# Side-chain swaps in an antibody against a DUF4314 protein

The target was a DUF4314 domain-containing protein from Actinomycetota: MDAQGARLLAARIRAGVSIGMRIELVGDAGEDTGLCAGDRGVVDQIDDRGHVVVNWDRGFVHEIDPERTPFRPLAA

The starting antibody Fv, numbered sequentially along each chain, was: VH: QVQLVQSGAEVKKPGASVKVSCKAFGYTFTSYAIHWVRQAPGQGLEWVGWIIPSNGLTRYAQKFQGRVTMTRDTSISTAYMELSRLRSDDTAVYYCARGPSPTGHQHLDYWGQGTMVTVSS VL: DIQMTQSPSSVSASVGDRVTIACQASQSIRNFLNWYQQRPGKAPQLLIYKAKKLQSGVPSRFSGSGSGTDFTLTINSLQPEDFATYYCQQSWEAPLTFGGGTKLEIK

Modelled complex:
Amino acid sequence: MDAQGARLLAARIRAGVSIGMRIELVGDAGEDTGLCAGDRGVVDQIDDRGHVVVNWDRGFVHEIDPERTPFRPLAA
Amino acid sequence: QVQLVQSGAEVKKPGASVKVSCKAFGYTFTSYAIHWVRQAPGQGLEWVGWIIPSNGLTRYAQKFQGRVTMTRDTSISTAYMELSRLRSDDTAVYYCARGPSPTGHQHLDYWGQGTMVTVSS
Amino acid sequence: DIQMTQSPSSVSASVGDRVTIACQASQSIRNFLNWYQQRPGKAPQLLIYKAKKLQSGVPSRFSGSGSGTDFTLTINSLQPEDFATYYCQQSWEAPLTFGGGTKLEIK
Repeated sequence: MDAQGARLLAARIRAGVSIGMRIELVGDAGEDTGLCAGDRGVVDQIDDRGHVVVNWDRGFVHEIDPERTPFRPLAA
Repeated sequence: QVQLVQSGAEVKKPGASVKVSCKAFGYTFTSYAIHWVRQAPGQGLEWVGWIIPSNGLTRYAQKFQGRVTMTRDTSISTAYMELSRLRSDDTAVYYCARGPSPTGHQHLDYWGQGTMVTVSS
Repeated sequence: DIQMTQSPSSVSASVGDRVTIACQASQSIRNFLNWYQQRPGKAPQLLIYKAKKLQSGVPSRFSGSGSGTDFTLTINSLQPEDFATYYCQQSWEAPLTFGGGTKLEIK
């Protein structure tokens, strides 16, 4: 995806995801990430590529690609 | 060949601060996390925290929160750990170590040689 | 915090022996378990990660097993360079925590 496409995706993601939102992973985020289905965290930022940077409850800060890694919002 | 080279030994008085450096060689510094782990004389290993060099984000063990600051300078591939308000039980060898980034699966594959910090009156 | 308990705290063995070292986590850590070797006066070195995966350059006489809460490091046919202290470490959650160590001494 080129830089212009990434900016458009980031804008779309920001419309549905906000900083401070609490989320839960629905599926594993890939073997190399160490993130597992059921992991919970608070959205810290959304980067220029539309990736969601999350402060995970297990004590890591790690981004997810929302097009590849499903998650659901949690009530505050 | 991956290498982490740390600054030399430090002798400090209680109440002072210390800043230890860790220079990375042989890999892309911003592609991996840097952890800090300490070992008091004759004791086991204790995790202090990590920094993500690409963006500067940090996580500290609760017991060090408020006394430790981890930073980096990506232009010279160097990470730093500063510990303030030193006390005698901070006497330890302080290691930097490389971990995968960005990831929750943290195995420390390369370690610096260690920096002895001695806190005595 | 996840507590890691190693046993035994020390073991005396001869070159050529087979040694096992146990590590127990206070809650499930799945396969988020690493093993390190530390020779006297030296930094730790990674031996095994993800419970069972051998780090590059580590001799095949080292192996890891287990998942969940109970893990084992096995050293087959001890060599003189294997006399060191061994640590397990969980990476399931921060703070990362280490076992108390097992000192392997020559008999």

No binding measurements entered this work; every structure and outcome was computed.

## CDR-H3 and the loops around it

The first round changed VH proline 102 to phenylalanine and VH histidine 105 to tyrosine. Pro102 had rested against target His62, while His105 only grazed target Thr33 and Gly34.

In this binder, the pair boosted predicted binding, and the variant became the template for further swaps. Phe102 lay against target Val61 and hydrogen-bonded through its backbone to target His62, while Tyr105 met target Asp32 and Gly34. The larger rings probably covered more surface, though neither could be credited alone.

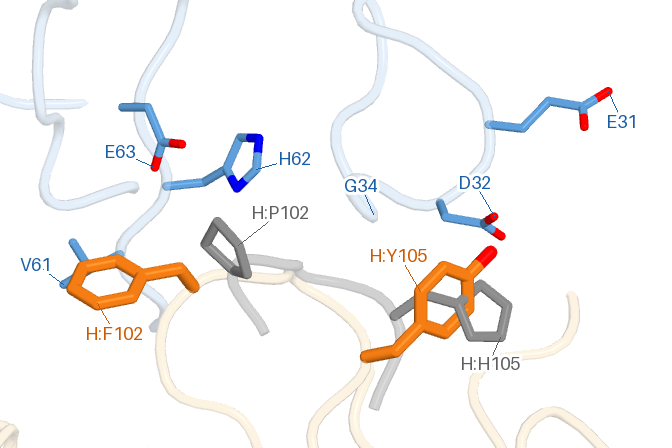
VH proline 102 to phenylalanine and histidine 105 to tyrosine near target Asp32, Gly34, Val61 and His62, with old side chains gray, new ones orange and the target blue. Dashes in these pictures mark polar contacts in a single prediction; the description keeps to bonds found in a majority of the models.

Round two changed VL phenylalanine 32, which sat against target Gly34, to tryptophan. With this swap, modelled binding suffered. The indole reached target Thr33 as well, but VH Thr103 and Gly104 lost their hydrogen bonds to the target backbone at Asp32 and Thr33. New contacts elsewhere apparently did not repay that loss.

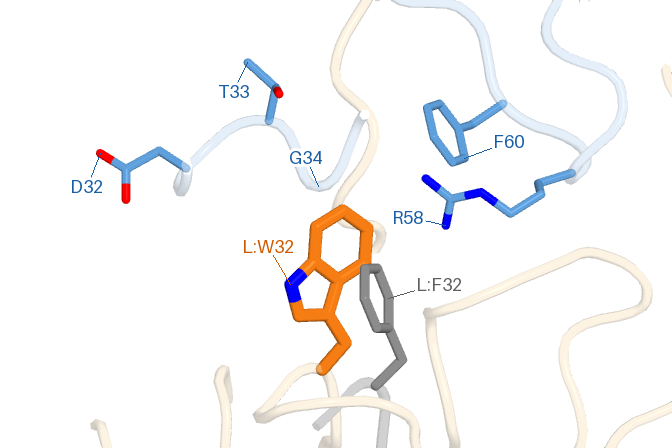
VL phenylalanine 32 to tryptophan beside target Thr33 and Gly34.

Round three combined VH arginine 59 to histidine, VH phenylalanine 102 to threonine and VL glutamate 93 to tryptophan. On the target, Arg59 had hydrogen-bonded to Asn55 and the Trp56 backbone, Phe102 had engaged Val61 and His62, and Glu93 had leaned on Arg58.

The takeaway was that predicted binding deteriorated. Trp93 still touched target Arg58, but His59 held no lasting contact and Thr102 kept only the backbone bond. The two shorter VH side chains may have lacked the necessary reach.

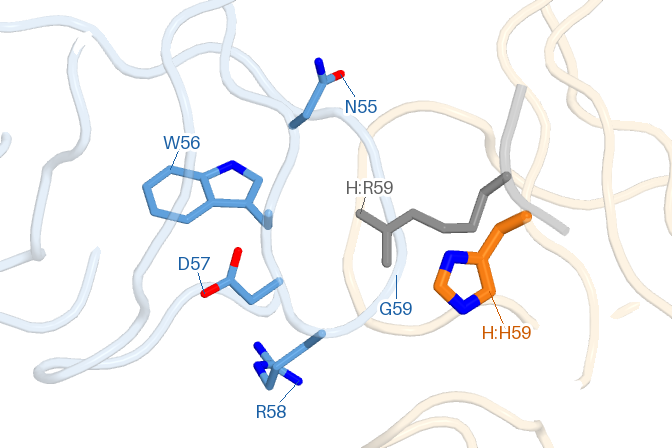
VH arginine 59 to histidine near target Asn55, Trp56 and Gly59.

Round four changed VH arginine 59 to tyrosine and VH threonine 103 to aspartate. Both old residues had made hydrogen bonds, Arg59 to target Asn55 and Trp56, and Thr103 to the target backbone at Asp32 and Thr33.

This variant was predicted to bind far worse. Tyr59 merely rested on target Gly59, and Asp103 hardly met the target. Losing both sets of bonds was the likely cost: unlike a hydroxyl, a carboxylate cannot donate a hydrogen bond to a backbone carbonyl.

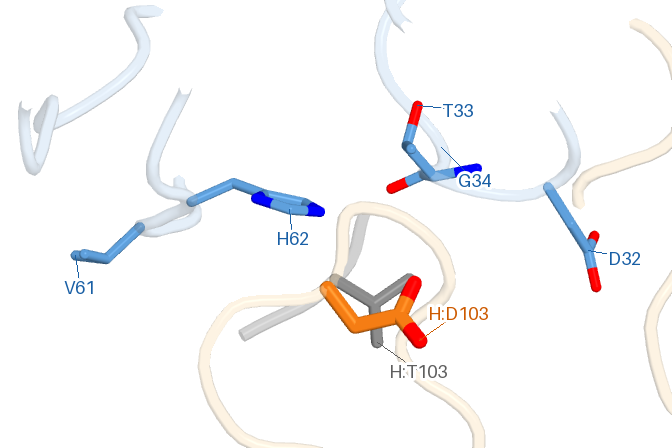
VH threonine 103 to aspartate near target Asp32 and Thr33.

Round five took VH leucine 57 to glycine, VH tyrosine 105 to serine and VL lysine 50 to arginine. Leu57 had only brushed the target, Tyr105 had covered target Asp32 and Gly34, and Lys50 had formed a salt bridge with that aspartate.

Together, the swaps sharply lowered expected affinity. The antibody could not be placed reliably on the target, so no contacts explained the result.

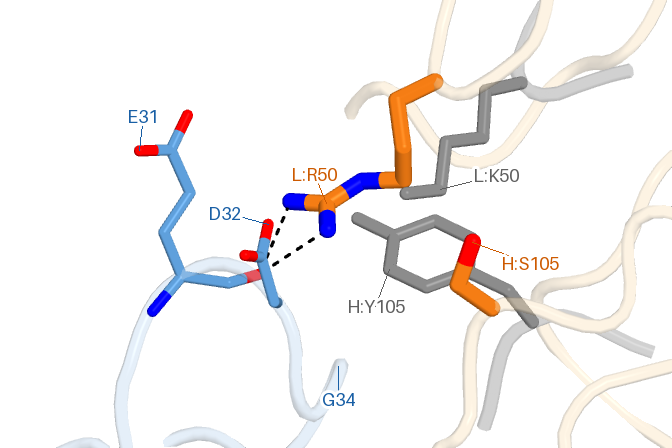
VL lysine 50 to arginine and VH tyrosine 105 to serine, with target Glu31, Asp32 and Gly34.

Round six made three VH swaps: phenylalanine 102 to tyrosine, threonine 103 to aspartate and tyrosine 105 to serine. The first position had contacted target Val61 and His62, and the others the target stretch from Asp32 to Gly34.

Predicted binding was likely equal to that of the template, which was kept. Asp103 and Ser105 made little contact, but Tyr102 spread across target Val53, Val61 and His62, and VH Asn55 bonded to target Asp44. Gains seemed to offset losses, so neither Asp103 nor Ser105 was necessarily ruinous.

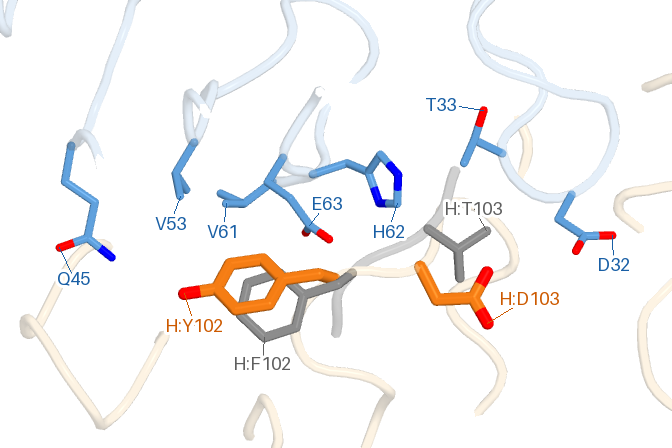
VH phenylalanine 102 to tyrosine and threonine 103 to aspartate near target Val53, Val61 and His62.

## The base of CDR-H3 and the patch around target Val61

Round seven changed VH glycine 99, which had no stable target contact, to alanine. In this binder, the added methyl group boosted computed binding, and Ala99 joined the template.

Ala99 made no lasting contact either, but the antibody shifted on the target. VH Thr103 gave up target Asp32 to touch Val61 and hydrogen-bond to Glu63, VH Asn55 bonded to target Asp44, and VH Phe102 loosened its hold. Alanine restricts the backbone more than glycine does, so it may have acted by reshaping the loop.

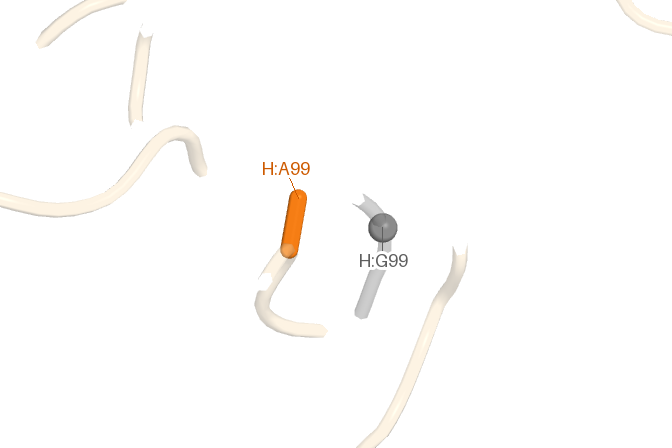
VH glycine 99 to alanine, with no target residue near enough to draw.

Round eight changed VH isoleucine 52, which pressed on target Val61, to leucine. Here, predicted binding suffered. Leu52 still met that valine, but VH Thr103 lost target Val61 and Glu63, and VH Gly104 lost a backbone bond to target Val61. Simply moving a side-chain branch apparently disturbed the neighboring loop.

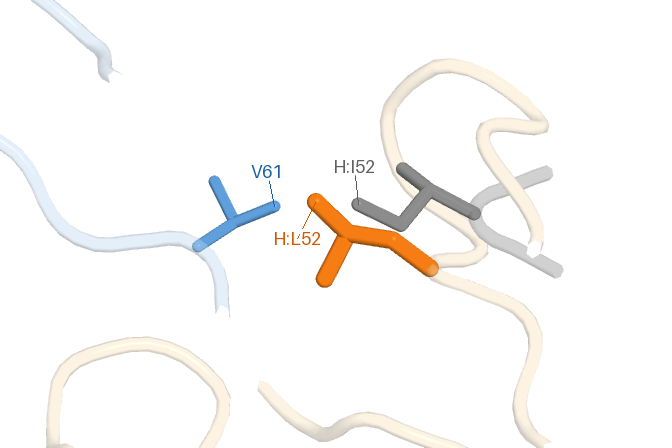
VH isoleucine 52 to leucine beside target Val61.

Round nine changed VH alanine 99 to leucine, VH phenylalanine 102 to leucine and VH leucine 108 to phenylalanine. Of these, only Phe102 had reached the target, lightly, at Val61.

The upshot was that modelled binding deteriorated. Leu102 made a backbone bond to target His62, but VH Thr103 and Gly104 lost their bonds to target Glu63 and Val61. Extra bulk at the loop's base may have displaced its tip.

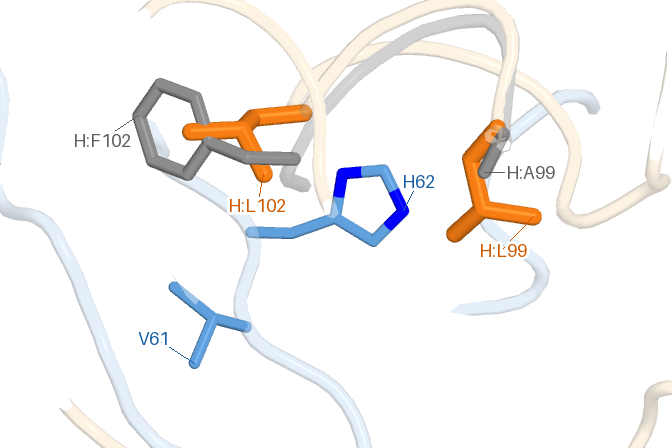
VH phenylalanine 102 to leucine and alanine 99 to leucine, with target Val61 and His62 and the old binder overlaid on the new pose.

Round ten paired VH tryptophan 50 to threonine with VL phenylalanine 32 to tyrosine. Trp50 had bonded to the backbone of target Gly59 and lain against target Val61, whereas Phe32 only skimmed target Asp32 to Gly34.

The variant was expected to bind much worse, and no dependable arrangement of the complex emerged. Removing the well-connected indole was a plausible cause, but the swaps were not tested separately.

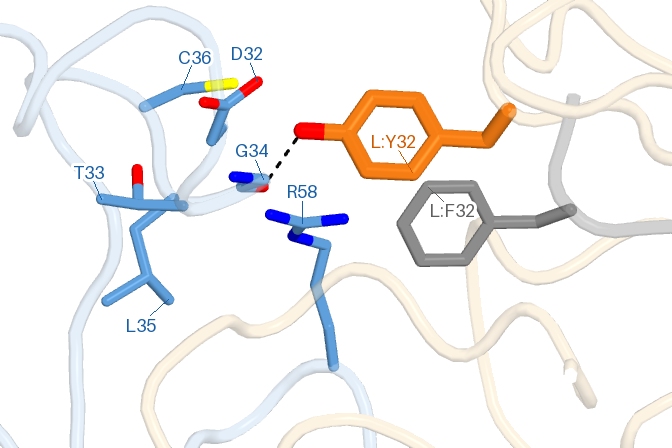
VL phenylalanine 32 to tyrosine, with target Asp32, Thr33 and Gly34.

Round eleven changed VH threonine 103 to valine. The threonine had touched target Val61 and hydrogen-bonded to target Glu63.

This swap greatly lowered predicted affinity. Val103 kept the Val61 contact but lost the bond. Because valine is nearly threonine's shape, with a methyl replacing the hydroxyl, the comparison suggested that the hydroxyl mattered in this template.

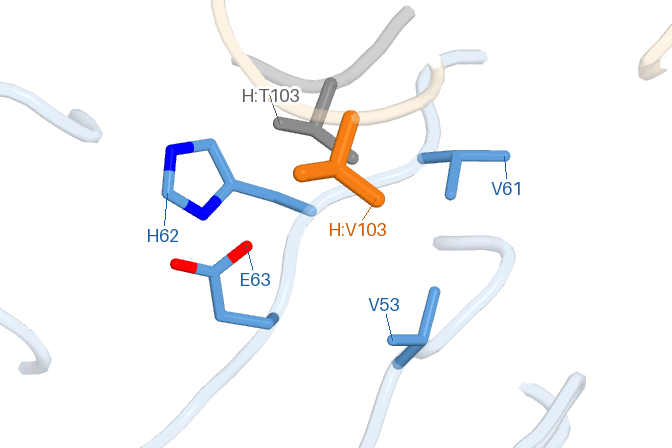
VH threonine 103 to valine near target Val61 and Glu63.

## Where the VL loops meet CDR-H3

Round twelve changed VL glutamate 93, which lay against target Arg58, to arginine. Computed binding was likely far worse than the template's. The antibody adopted a different pose, with Arg93 bonding to the backbone of target Gly38 and sitting near the like-charged target Arg40. Repulsion from target Arg58 may have disfavored the earlier arrangement.

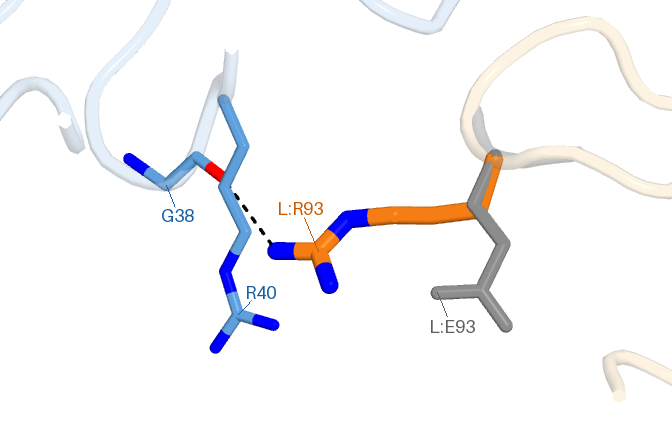
VL glutamate 93 to arginine near target Gly38 and Arg40, with the old binder overlaid on the new pose.

Round thirteen combined VH asparagine 55 to serine, VH glutamine 106 to arginine and VL leucine 96 to phenylalanine. The asparagine had bonded to target Asp44, and the other two had contacted target Phe60.

In this binder, the trio boosted predicted binding, and all three entered the template. Their own contacts did not explain why: Ser55 lost the bond, Phe96 made only glancing contact, and Arg106 stayed on target Phe60 but approached the positive target Arg58. The benefit may have been indirect, since VH Trp50 gained contact with target Gly59, VL Trp92 met target Cys36, and VL Lys50 bonded to the backbone of target Asp32.

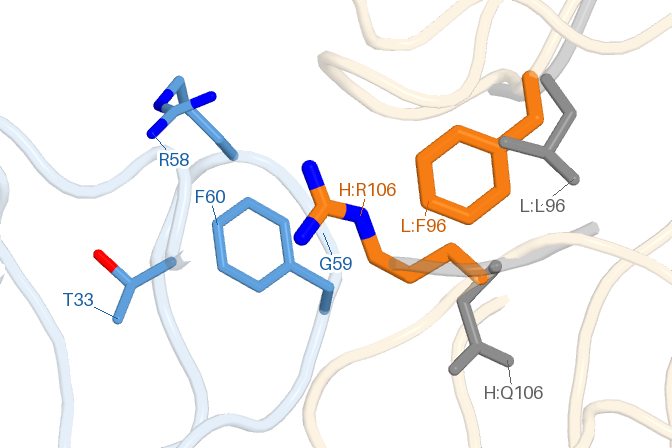
VH glutamine 106 to arginine and VL leucine 96 to phenylalanine near target Arg58, Gly59 and Phe60.

Round fourteen repeated VL phenylalanine 32 to tryptophan, with the old ring again against target Gly34. This time, modelled binding was essentially unaffected, and the template stayed. Trp32 added target Thr33, while VL Lys50 lost its backbone bond to target Asp32. Unlike in round two, CDR-H3 was now anchored at target Val61 and Glu63, which perhaps let it tolerate the larger ring.

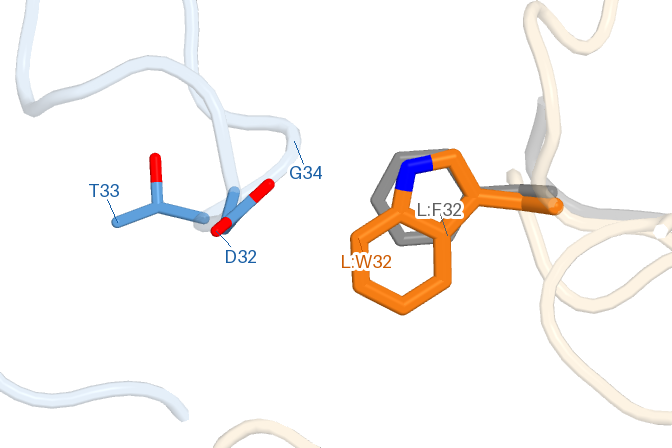
VL phenylalanine 32 to tryptophan beside target Asp32, Thr33 and Gly34.

Round fifteen changed VH glycine 104, whose backbone bonded to that of target Val61, to asparagine. The takeaway was that predicted binding declined. Asn104 held no stable contact, suggesting that the bond needed glycine's small size or flexibility.

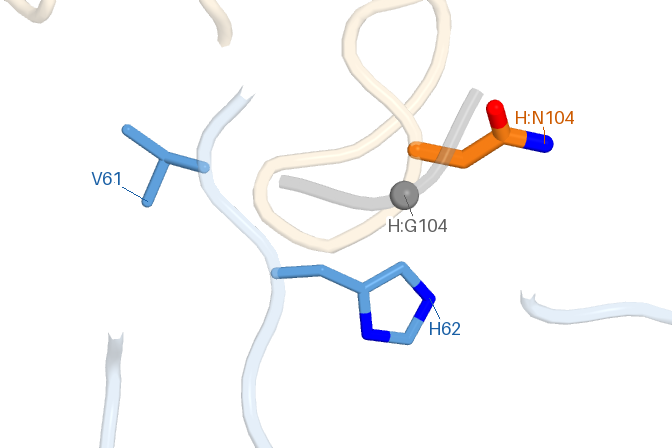
VH glycine 104 to asparagine near target Val61 and His62.

## The whole interface

The best design came from round thirteen and was predicted to bind far better than the start, with a confidently modelled interface. It carried VH Ser55, Ala99, Phe102, Tyr105 and Arg106, plus VL Phe96.

Its sequence was: VH: QVQLVQSGAEVKKPGASVKVSCKAFGYTFTSYAIHWVRQAPGQGLEWVGWIIPSSGLTRYAQKFQGRVTMTRDTSISTAYMELSRLRSDDTAVYYCARAPSFTGYRHLDYWGQGTMVTVSS VL: DIQMTQSPSSVSASVGDRVTIACQASQSIRNFLNWYQQRPGKAPQLLIYKAKKLQSGVPSRFSGSGSGTDFTLTINSLQPEDFATYYCQQSWEAPFTFGGGTKLEIK

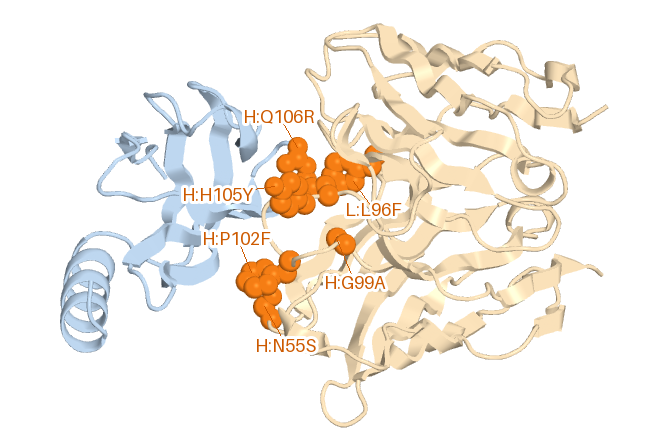
The final complex, with the target pale blue, the binder pale orange and side chains differing from the start as orange spheres.

The predictions favored a binder that gripped the target from Asn55 to Glu63. VH Trp50 and Ile52 supplied aromatic and branched cover for target Val61, while a long donor, VH Arg59, reached target Asn55 and the nearby backbone. CDR-H3 fared best with a small alanine at 99, a hydroxyl at 103, glycine at 104 and, as a pair, aromatic rings at 102 and 105. VL Lys50 complemented target Asp32, and VL Trp92, Glu93 and Ala94 held target Arg58.

The predictions disfavored arginine at VL 93, combinations that removed VH Trp50 or Arg59, and even conservative swaps that broke CDR-H3's hydrogen bonds to target Val61 or Glu63.